The target was the bacterial sulfur carrier protein ThiS.

Target sequence: MRVRYGQQEYEFAERMSVRKLLERLGVLPETVVVVRNEEIVTEDEMLDINDEVELIRVVSGGRAGV

Starting antibody Fv, numbered sequentially along each chain: VH: EVQLVESGGGLVRPGRSLRLSCTVSGFDLSTSDMSWVRQAPGKGLEWISFIRNKNLEYTKEYAASVKGRFTISRDDSKNIAYLQMNSLKTEDTAVYYCTRGIYTPLIGDNPETYGVWGQGTTVTVSS VL: DIQMTQSPSSLSASVGDRVTITCRTSQDIDDDLAWYQQKPGKAPKLLIFDASKLHTGVPSRFSGSGSGTVFTLTISSLQPEDFAAYYCQQYGSRPYTFGQGTRLEIK

Here is the predicted structure of the unmutated complex.
């Protein structure tokens, strides 16, 4: 899968959960929104080898995105 | 040519401090995550510390055996990673290696530059 | 911390033999396992990453397999230059621990 975060893009040749990805990158879950193939996903959801993933930083003031 | 060179090792007494350097060439330190791994005489490998690149906020990790005593850092403009070792103990005696981590691979980066190790620098802590 | 146990701790084998080294983990680490070779007086060298992917420049006689909690490194036809220590490392959960090592001696 391809993962975009900030100015860099990472490539993982394995399937993993959102939680595992965030641990690997050292990213706290509350600091980002995770978008998989243009859909918001949560920590327990799986990311597959062909997925396009973006981690979007949560700005100050904490968005109450629902 | 990819090269990692550790320096700053030596003989020190317990309770003293020492700073190790890892000078990097052949790849861009500024986009790299770096690890320190040590090996006590006649023993196996021990992962001790890891620092992420700027894009990952320079976040740091430590093994329990060194947490609170060792500090990992970097100067990307000089292509140098550091390990500050405080309150040294005899059990810290080891060869210390720096290595480019394999854990967060960049798209389009040269695969030969991942998982490369320096030749190590020896730290001996003895009274 | 994830405990990493290699077996055997040491072995002797002849040139041309097929050698298998096992790494067992105390927790499921999916495929987040690397194998390293270390020759006496030298730095470790990466052989295998993500359990089964051969690192660039490593001879094809080396292969890795397994997932979850049991992993194997196989040397299909042992060569004299394969005399070394071998280590597994997990990176599924911090801290990224190593196995205790396996010494391979050539008869």
């Amino acid at each position: 899968m391809r993962v975009r975060y900030g100015q860099q893009e990472y490539e993982f040749a394995e399937r993993m959960s959102v939680r595992k990805l965030l641990e690997r990158l050292g990213v706290l879950p509350e600091t980002v929104v995770v978008v998989r193939n243009e859909e918001i996903v949560t920590e327990d959801e799986m990311l597959d080898i062909n997925d396009e993933v973006e981690l979007i930083r949560v700005v100050s003031g904490g968005r109450a995105g629902v | 040519e990819v090269q990692l060179v550790e320096s700053g090792g030596g003989l020190v007494r317990p309770g003293r401090s020492l700073r190790l350097s890892c000078t990097v060439s052949g790849f861009d330190l500024s986009t790299s995550d770096m690890s320190w791994v040590r090996q006590a005489p006649g023993k196996g490998l021990e992962w001790i510390s890891f620092i992420r690149n700027k894009n990952l906020e320079y976040t740091k990790e430590y093994a329990a055996s060194v947490k609170g005593r060792f500090t990992i850092s970097r100067d990307d403009s000089k292509n140098i990673a550091y390990l500050q070792m405080n309150s040294l103990k005899t059990e810290d005696t080891a060869v210390y290696y720096c290595t480019r981590g394999i854990y967060t691979p960049l798209i389009g980066d040269n695969p030969e530059t991942y998982g490369v190790w320096g030749q190590g620098t020896t730290v001996t802590v003895s009274s | 911390d994830i405990q990493m146990t290699q077996s055997p701790s040491s072995l002797s084998a002849s040139v041309g033999d097929r050698v298998t080294i096992t790494c067992r983990t105390s927790q499921d680490i999916d495929d987040d396992l690397a194998w390293y070779q270390q020759k006496p007086g030298k730095a470790p060298k990466l052989l295998i990453f993500d359990a089964s992917k051969l690192h660039t420049g490593v001879p094809s006689r080396f292969s890795g397999s397994g997932s979850g909690t049991v992993f194997t490194l196989t040397i299909s036809s042992l060569q004299p230059e394969d005399f070394a220590a071998y280590y597994c490392q997990q990176y599924g959960s911090r801290p990224y621990t190593f196995g205790q090592g396996t010494r391979l001696e050539i008869k």

All structures, and all verdicts on whether binding rose, fell or held, came from computation rather than measurement.

## Design 1: positions 103 and 107

Heavy-chain Y103V and I107K, both in CDR-H3, likely made the binder neither tighter nor looser than the starting design. V103 traded a backbone hydrogen bond to target R24 for side-chain contact. K107 kept its backbone bond to target E9 and added a salt bridge there, but lost target Y10 and brought positive charge near target R2. Gains and losses may have cancelled, and the starting design remained the lead.

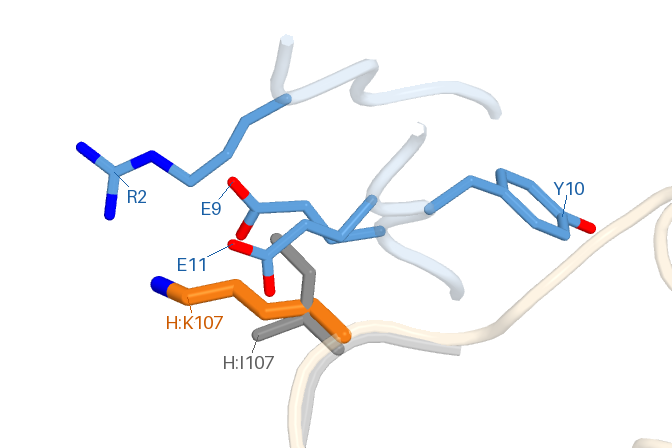
Heavy-chain I107K beside target R2, E9, Y10 and E11, with the old side chain gray, the new one orange and target residues blue. Throughout, dashed lines are the polar contacts of just the one model drawn; the text goes by what most predictions agree on, which may be fewer bonds.

## Design 2: positions 104 and 105

For the binder carrying heavy-chain T104P and P105I, predicted association was favored over the starting design. P104 still lay against target Y10 and L25, though no longer R24, and I105 preserved the backbone hydrogen bond to target E11. Heavy-chain Y103 gave up its backbone bond but settled against target F12 and R24, while light-chain D31 gained a salt bridge to target K20. Moving the rigid proline may have shaped the loop more suitably. The pair was carried forward as the current lead.

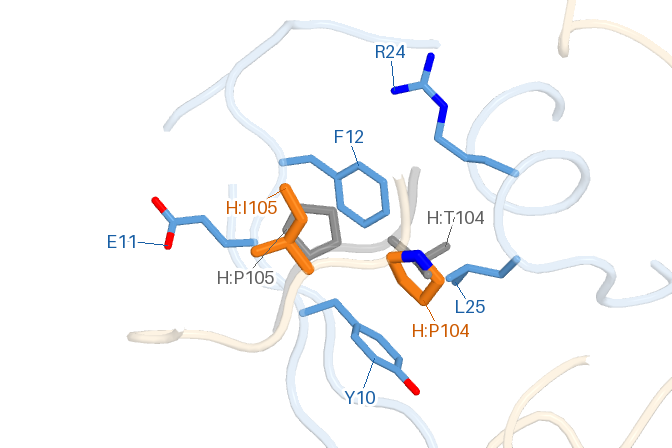
Heavy-chain T104P and P105I with target Y10, E11, F12, R24 and L25.

## Design 3: positions 52 and 107

Bearing heavy-chain R52I and I107E, the binder was predicted to bind far less strongly than the current lead. It could not be placed reliably on the target. R52, in CDR-H2, had hydrogen-bonded to the backbone of target R24 and L25, which an isoleucine side chain cannot do. E107 would also have put acid near target E9 and E11. Either mutation could have been responsible.

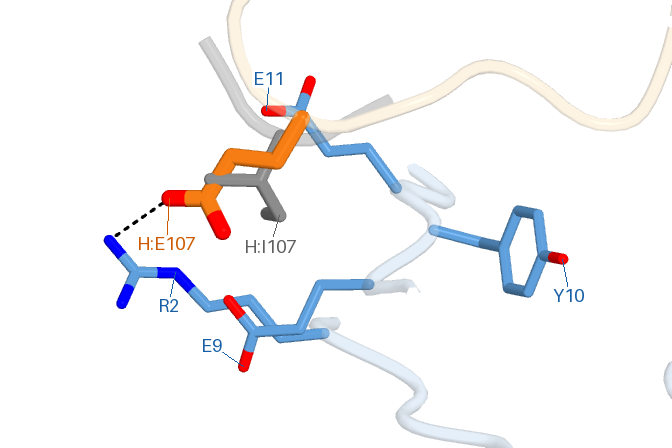
Heavy-chain I107E with target R2, E9, Y10 and E11.

## Design 4: positions 103 and 106

Heavy-chain Y103N and L106P reduced predicted affinity. The small asparagine only grazed target R24, where tyrosine had covered both R24 and F12. P106 kept the leucine's contacts with target Q8 and Y10, but the backbone bond from heavy-chain I105 to target E11 disappeared. Lost packing, a distorted loop or both may have been the cause.

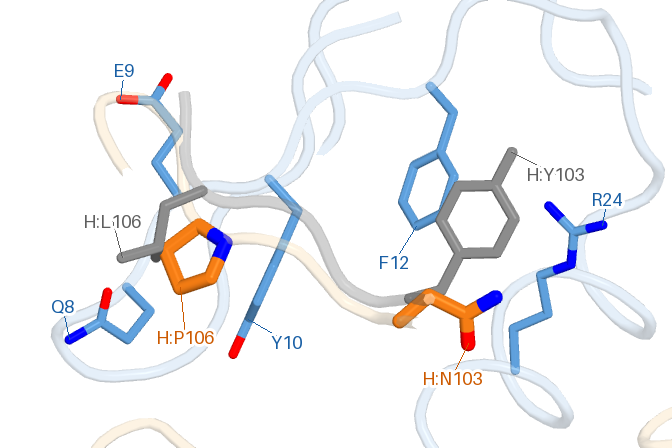
Heavy-chain Y103N and L106P with target Q8, E9, Y10, F12 and R24.

## Design 5: position 103

Heavy-chain Y103E likely left the binder about as tight as the current lead. Glutamate still reached target F12 and formed a salt bridge with R24, but approached the like-charged target E14. Light-chain salt bridges from K53 to target E14 and from R94 to target E23 were lost. An aromatic ring thus appeared dispensable here, but the lead kept its tyrosine.

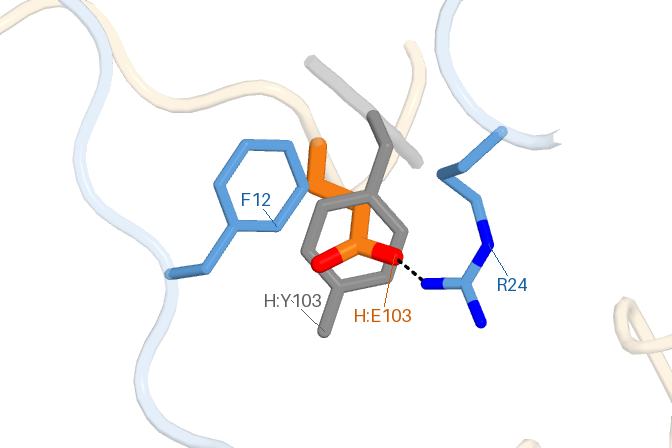
Heavy-chain Y103E with target F12 and R24.

## Design 6: positions 32 and 50

With light-chain D32P and D50N, computed association was disfavored relative to the current lead. D32, in CDR-L1, had formed salt bridges with K20 and R24 on the target's helix, and D50, in CDR-L2, with R24. Proline merely rested against R24, while asparagine hydrogen-bonded to target E14. Relief from repulsion near E14 apparently did not repay the lost charge pairing.

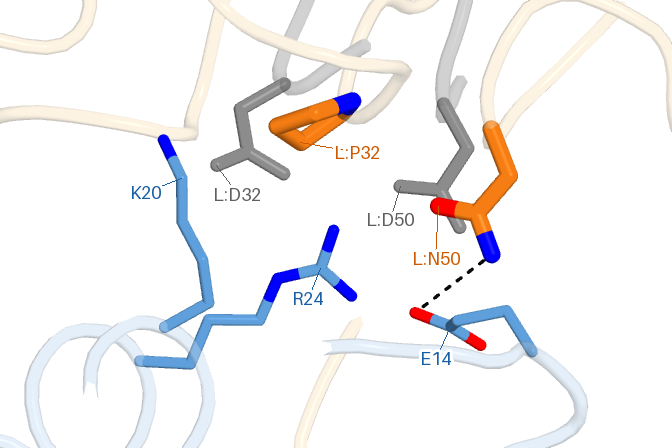
Light-chain D32P and D50N with target E14, K20 and R24.

## Design 7: positions 104 and 50

Bearing heavy-chain P104E and light-chain D50K, the binder was expected to bind much less strongly than the current lead. No dependable complex emerged. Glutamate would have introduced charge against the hydrophobic surface of target Y10 and L25, and lysine would have turned attraction to target R24 into repulsion. Their effects could not be separated.

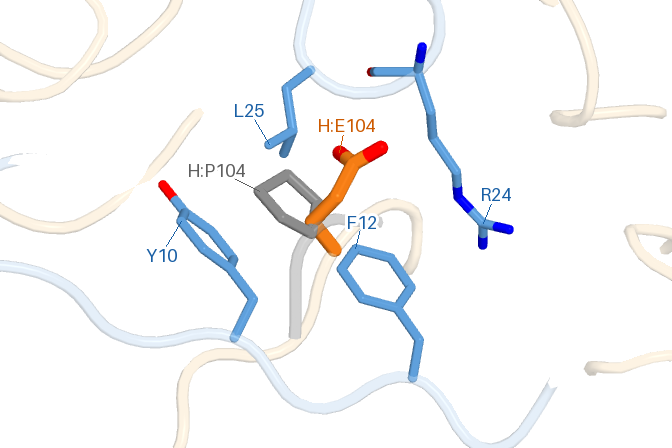
Heavy-chain P104E with target Y10, F12, R24 and L25.

## Design 8: positions 31 and 107

Heavy-chain T31V and I107V enhanced predicted affinity. Position 31, in CDR-H1, only skimmed target Q8 before and after. V107, β-branched like isoleucine and well suited to an extended backbone, retained the contacts with target R2, E9, Y10 and E11 and the backbone bond to E9. The unchanged contacts did not explain the gain. Both mutations entered the current lead.

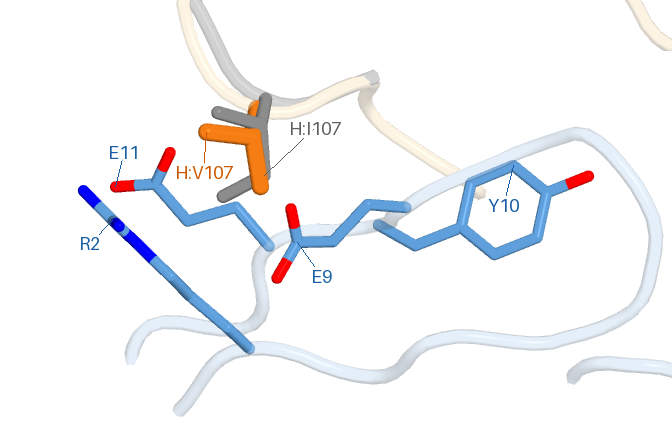
Heavy-chain I107V with target R2, E9, Y10 and E11.

## Design 9: position 105

Heavy-chain I105P likely made the binder far looser than the current lead. Its placement on the target was too uncertain to interpret. Proline had occupied this position in the starting design and made the same backbone bond to target E11 as isoleucine, so it was not inherently unsuitable. Now, however, it followed heavy-chain P104, and consecutive prolines may have overconstrained the loop.

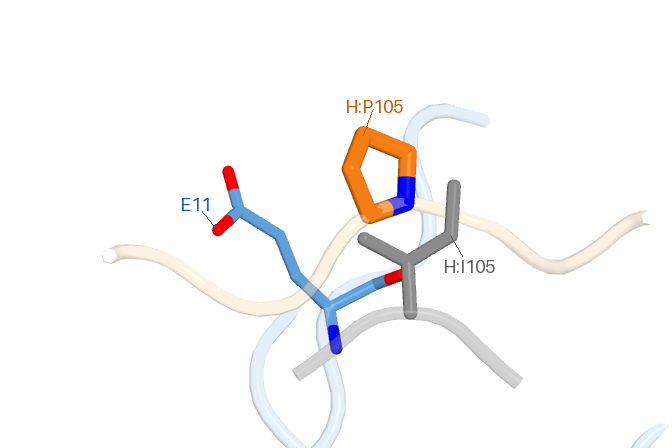
Heavy-chain I105P near target E11, with the variant laid onto the earlier design's pose.

## Design 10: positions 30 and 32

For the binder carrying light-chain D30Q and D32Q, modelled association was less favorable than for the current lead. Q30 only brushed target M16 and K20, while Q32 hydrogen-bonded to K20 and leaned on R24. Both positions had lost their salt bridges, as had neighboring light-chain D31 with K20. Neutral amides seemed poor substitutes for acids opposite this basic patch.

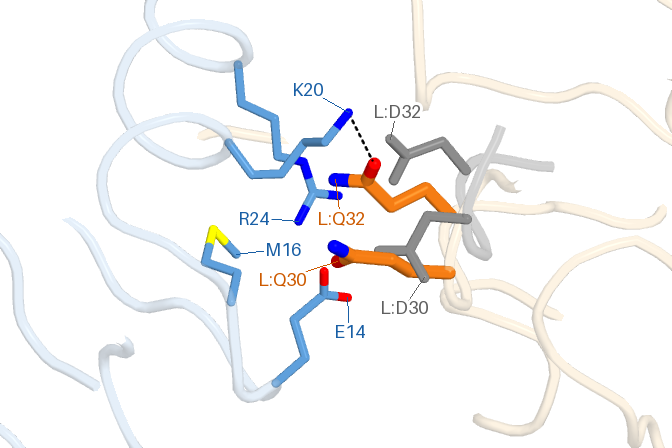
Light-chain D30Q and D32Q with target E14, M16, K20 and R24.

## Design 11: positions 52 and 106

Bearing heavy-chain R52T and L106R, the binder was predicted to bind less strongly than the current lead. Threonine, probably too short, made no lasting contact where arginine had bonded to the backbone of target R24 and touched L25. R106 replaced leucine's packing against target Q8 and Y10 with glancing contacts. Either loss could have outweighed a new salt bridge from light-chain D31 to target R24.

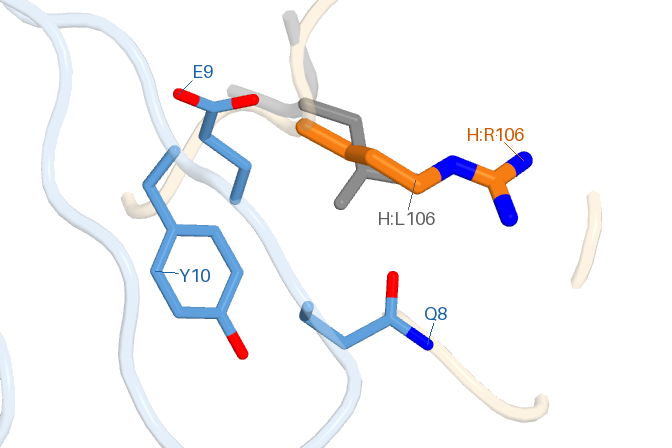
Heavy-chain L106R with target Q8, E9 and Y10.

## Design 12: position 56

Heavy-chain L56F, in CDR-H2, raised predicted affinity. Leucine had touched target Y5 and L25, whereas phenylalanine lay against Y5, Y10 and V27. The broad ring probably fitted this aromatic, hydrophobic patch better. Heavy-chain R52 shifted its hydrogen bonding to the backbone of target L25 and G26, and light-chain D31 gained a salt bridge to target R24, although heavy-chain E57 lost its bridge to target R57. This design became the current lead.

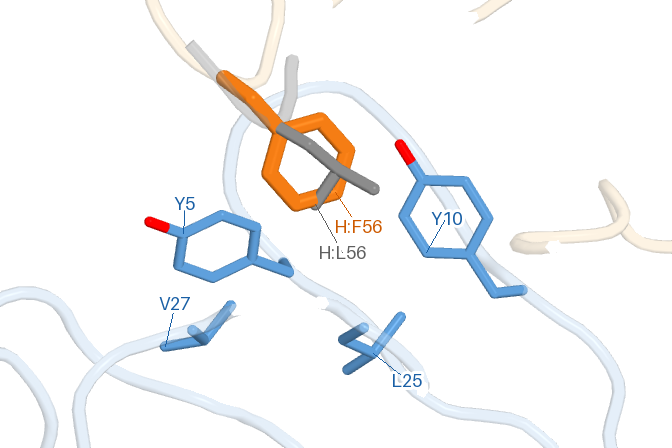
Heavy-chain L56F with target Y5, Y10, L25 and V27.

## Design 13: positions 55 and 32

Heavy-chain N55H with light-chain D32E likely made the binder much looser than the current lead. N55 had hydrogen-bonded to the backbone of target Y5 and Q7 and to Y10 and R57. Histidine kept the Y5 bond and its own backbone bond to R57, but lost the rest. E32 still paired with target K20 but no longer with R24. Both sites may have depended on exact side-chain geometry as well as polarity.

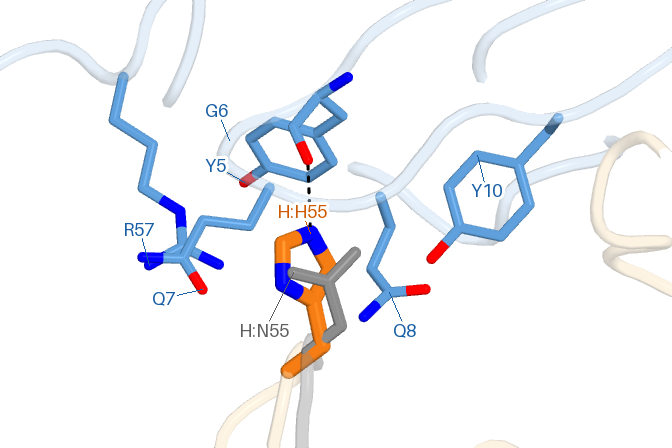
Heavy-chain N55H with target Y5, G6, Q7, Q8, Y10 and R57.

## Design 14: position 104

With heavy-chain P104M, predicted association was strongly disfavored relative to the current lead. Methionine still contacted target Y10 and L25, but heavy-chain Y103 came away from target F12 and R24, and heavy-chain N55 lost its hydrogen bond to Y10. Hydrophobicity alone was therefore apparently insufficient. A long, flexible side chain may have disturbed neighbors that the compact proline had held in place.

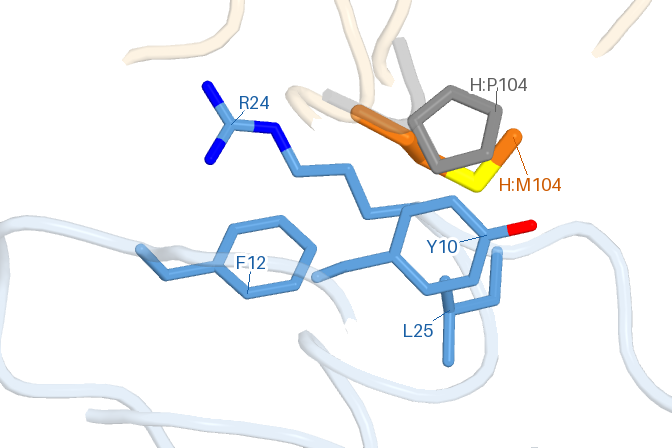
Heavy-chain P104M with target Y10, F12, R24 and L25.

## Design 15: positions 106 and 108

Bearing heavy-chain L106Y and G108Y, the binder was expected to bind far less strongly than the current lead. The modelling yielded no trustworthy arrangement of the partners. L106 had fitted against target Q8 and Y10, and G108 had lain just within reach of E11. The bulky rings may have crowded the target's strand, or the loop may have needed glycine's flexibility.

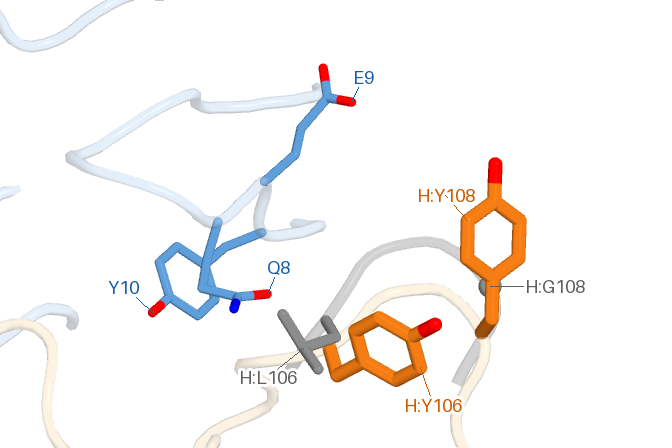
Heavy-chain L106Y and G108Y near target Q8, E9 and Y10, with the variant laid onto the earlier design's pose.

## What the predictions favor

The best design overall was design 12, carrying heavy-chain T31V, L56F, T104P, P105I and I107V with an unchanged light chain. Its interface was confidently modelled, and it was predicted to bind far better than the starting design.

Final sequence: VH: EVQLVESGGGLVRPGRSLRLSCTVSGFDLSVSDMSWVRQAPGKGLEWISFIRNKNFEYTKEYAASVKGRFTISRDDSKNIAYLQMNSLKTEDTAVYYCTRGIYPILVGDNPETYGVWGQGTTVTVSS VL: DIQMTQSPSSLSASVGDRVTITCRTSQDIDDDLAWYQQKPGKAPKLLIFDASKLHTGVPSRFSGSGSGTVFTLTISSLQPEDFAAYYCQQYGSRPYTFGQGTRLEIK

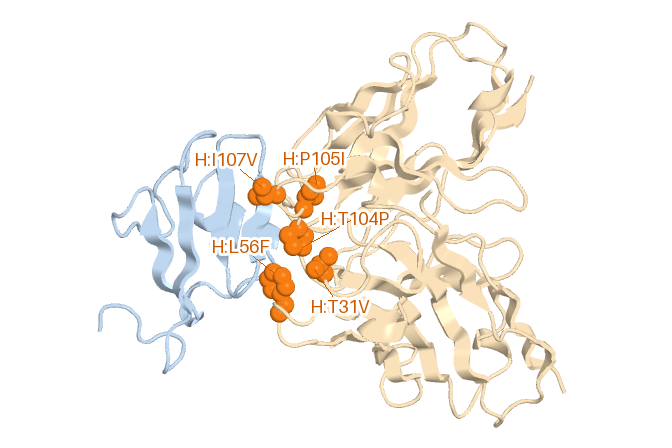
The final complex, with the target pale blue, the binder pale orange and the side chains that differ from the start as orange spheres.

Along the target's strand, the predictions favored backbone hydrogen bonds from heavy-chain 105 and 107 to E11 and E9, with compact nonpolar residues in the loop: P104 against target Y10 and L25, followed by I105, L106 and V107. Heavy-chain 103 accepted either tyrosine or glutamate against target F12 and R24.

In CDR-H2, they favored an aromatic ring at heavy-chain 56 against target Y5, Y10 and V27, a small amide at 55 for its hydrogen-bond network, and a long donor at 52 to reach the target backbone around L25. Opposite target K20 and R24, they favored aspartates at light-chain 30, 31, 32 and 50.

The clearest things to avoid were consecutive prolines at heavy-chain 104 and 105, and methionine at 104. Evidence from paired mutations also argued against neutralizing or reversing the light-chain acids, replacing heavy-chain R52 or N55, and adding bulk at heavy-chain 106 and 108.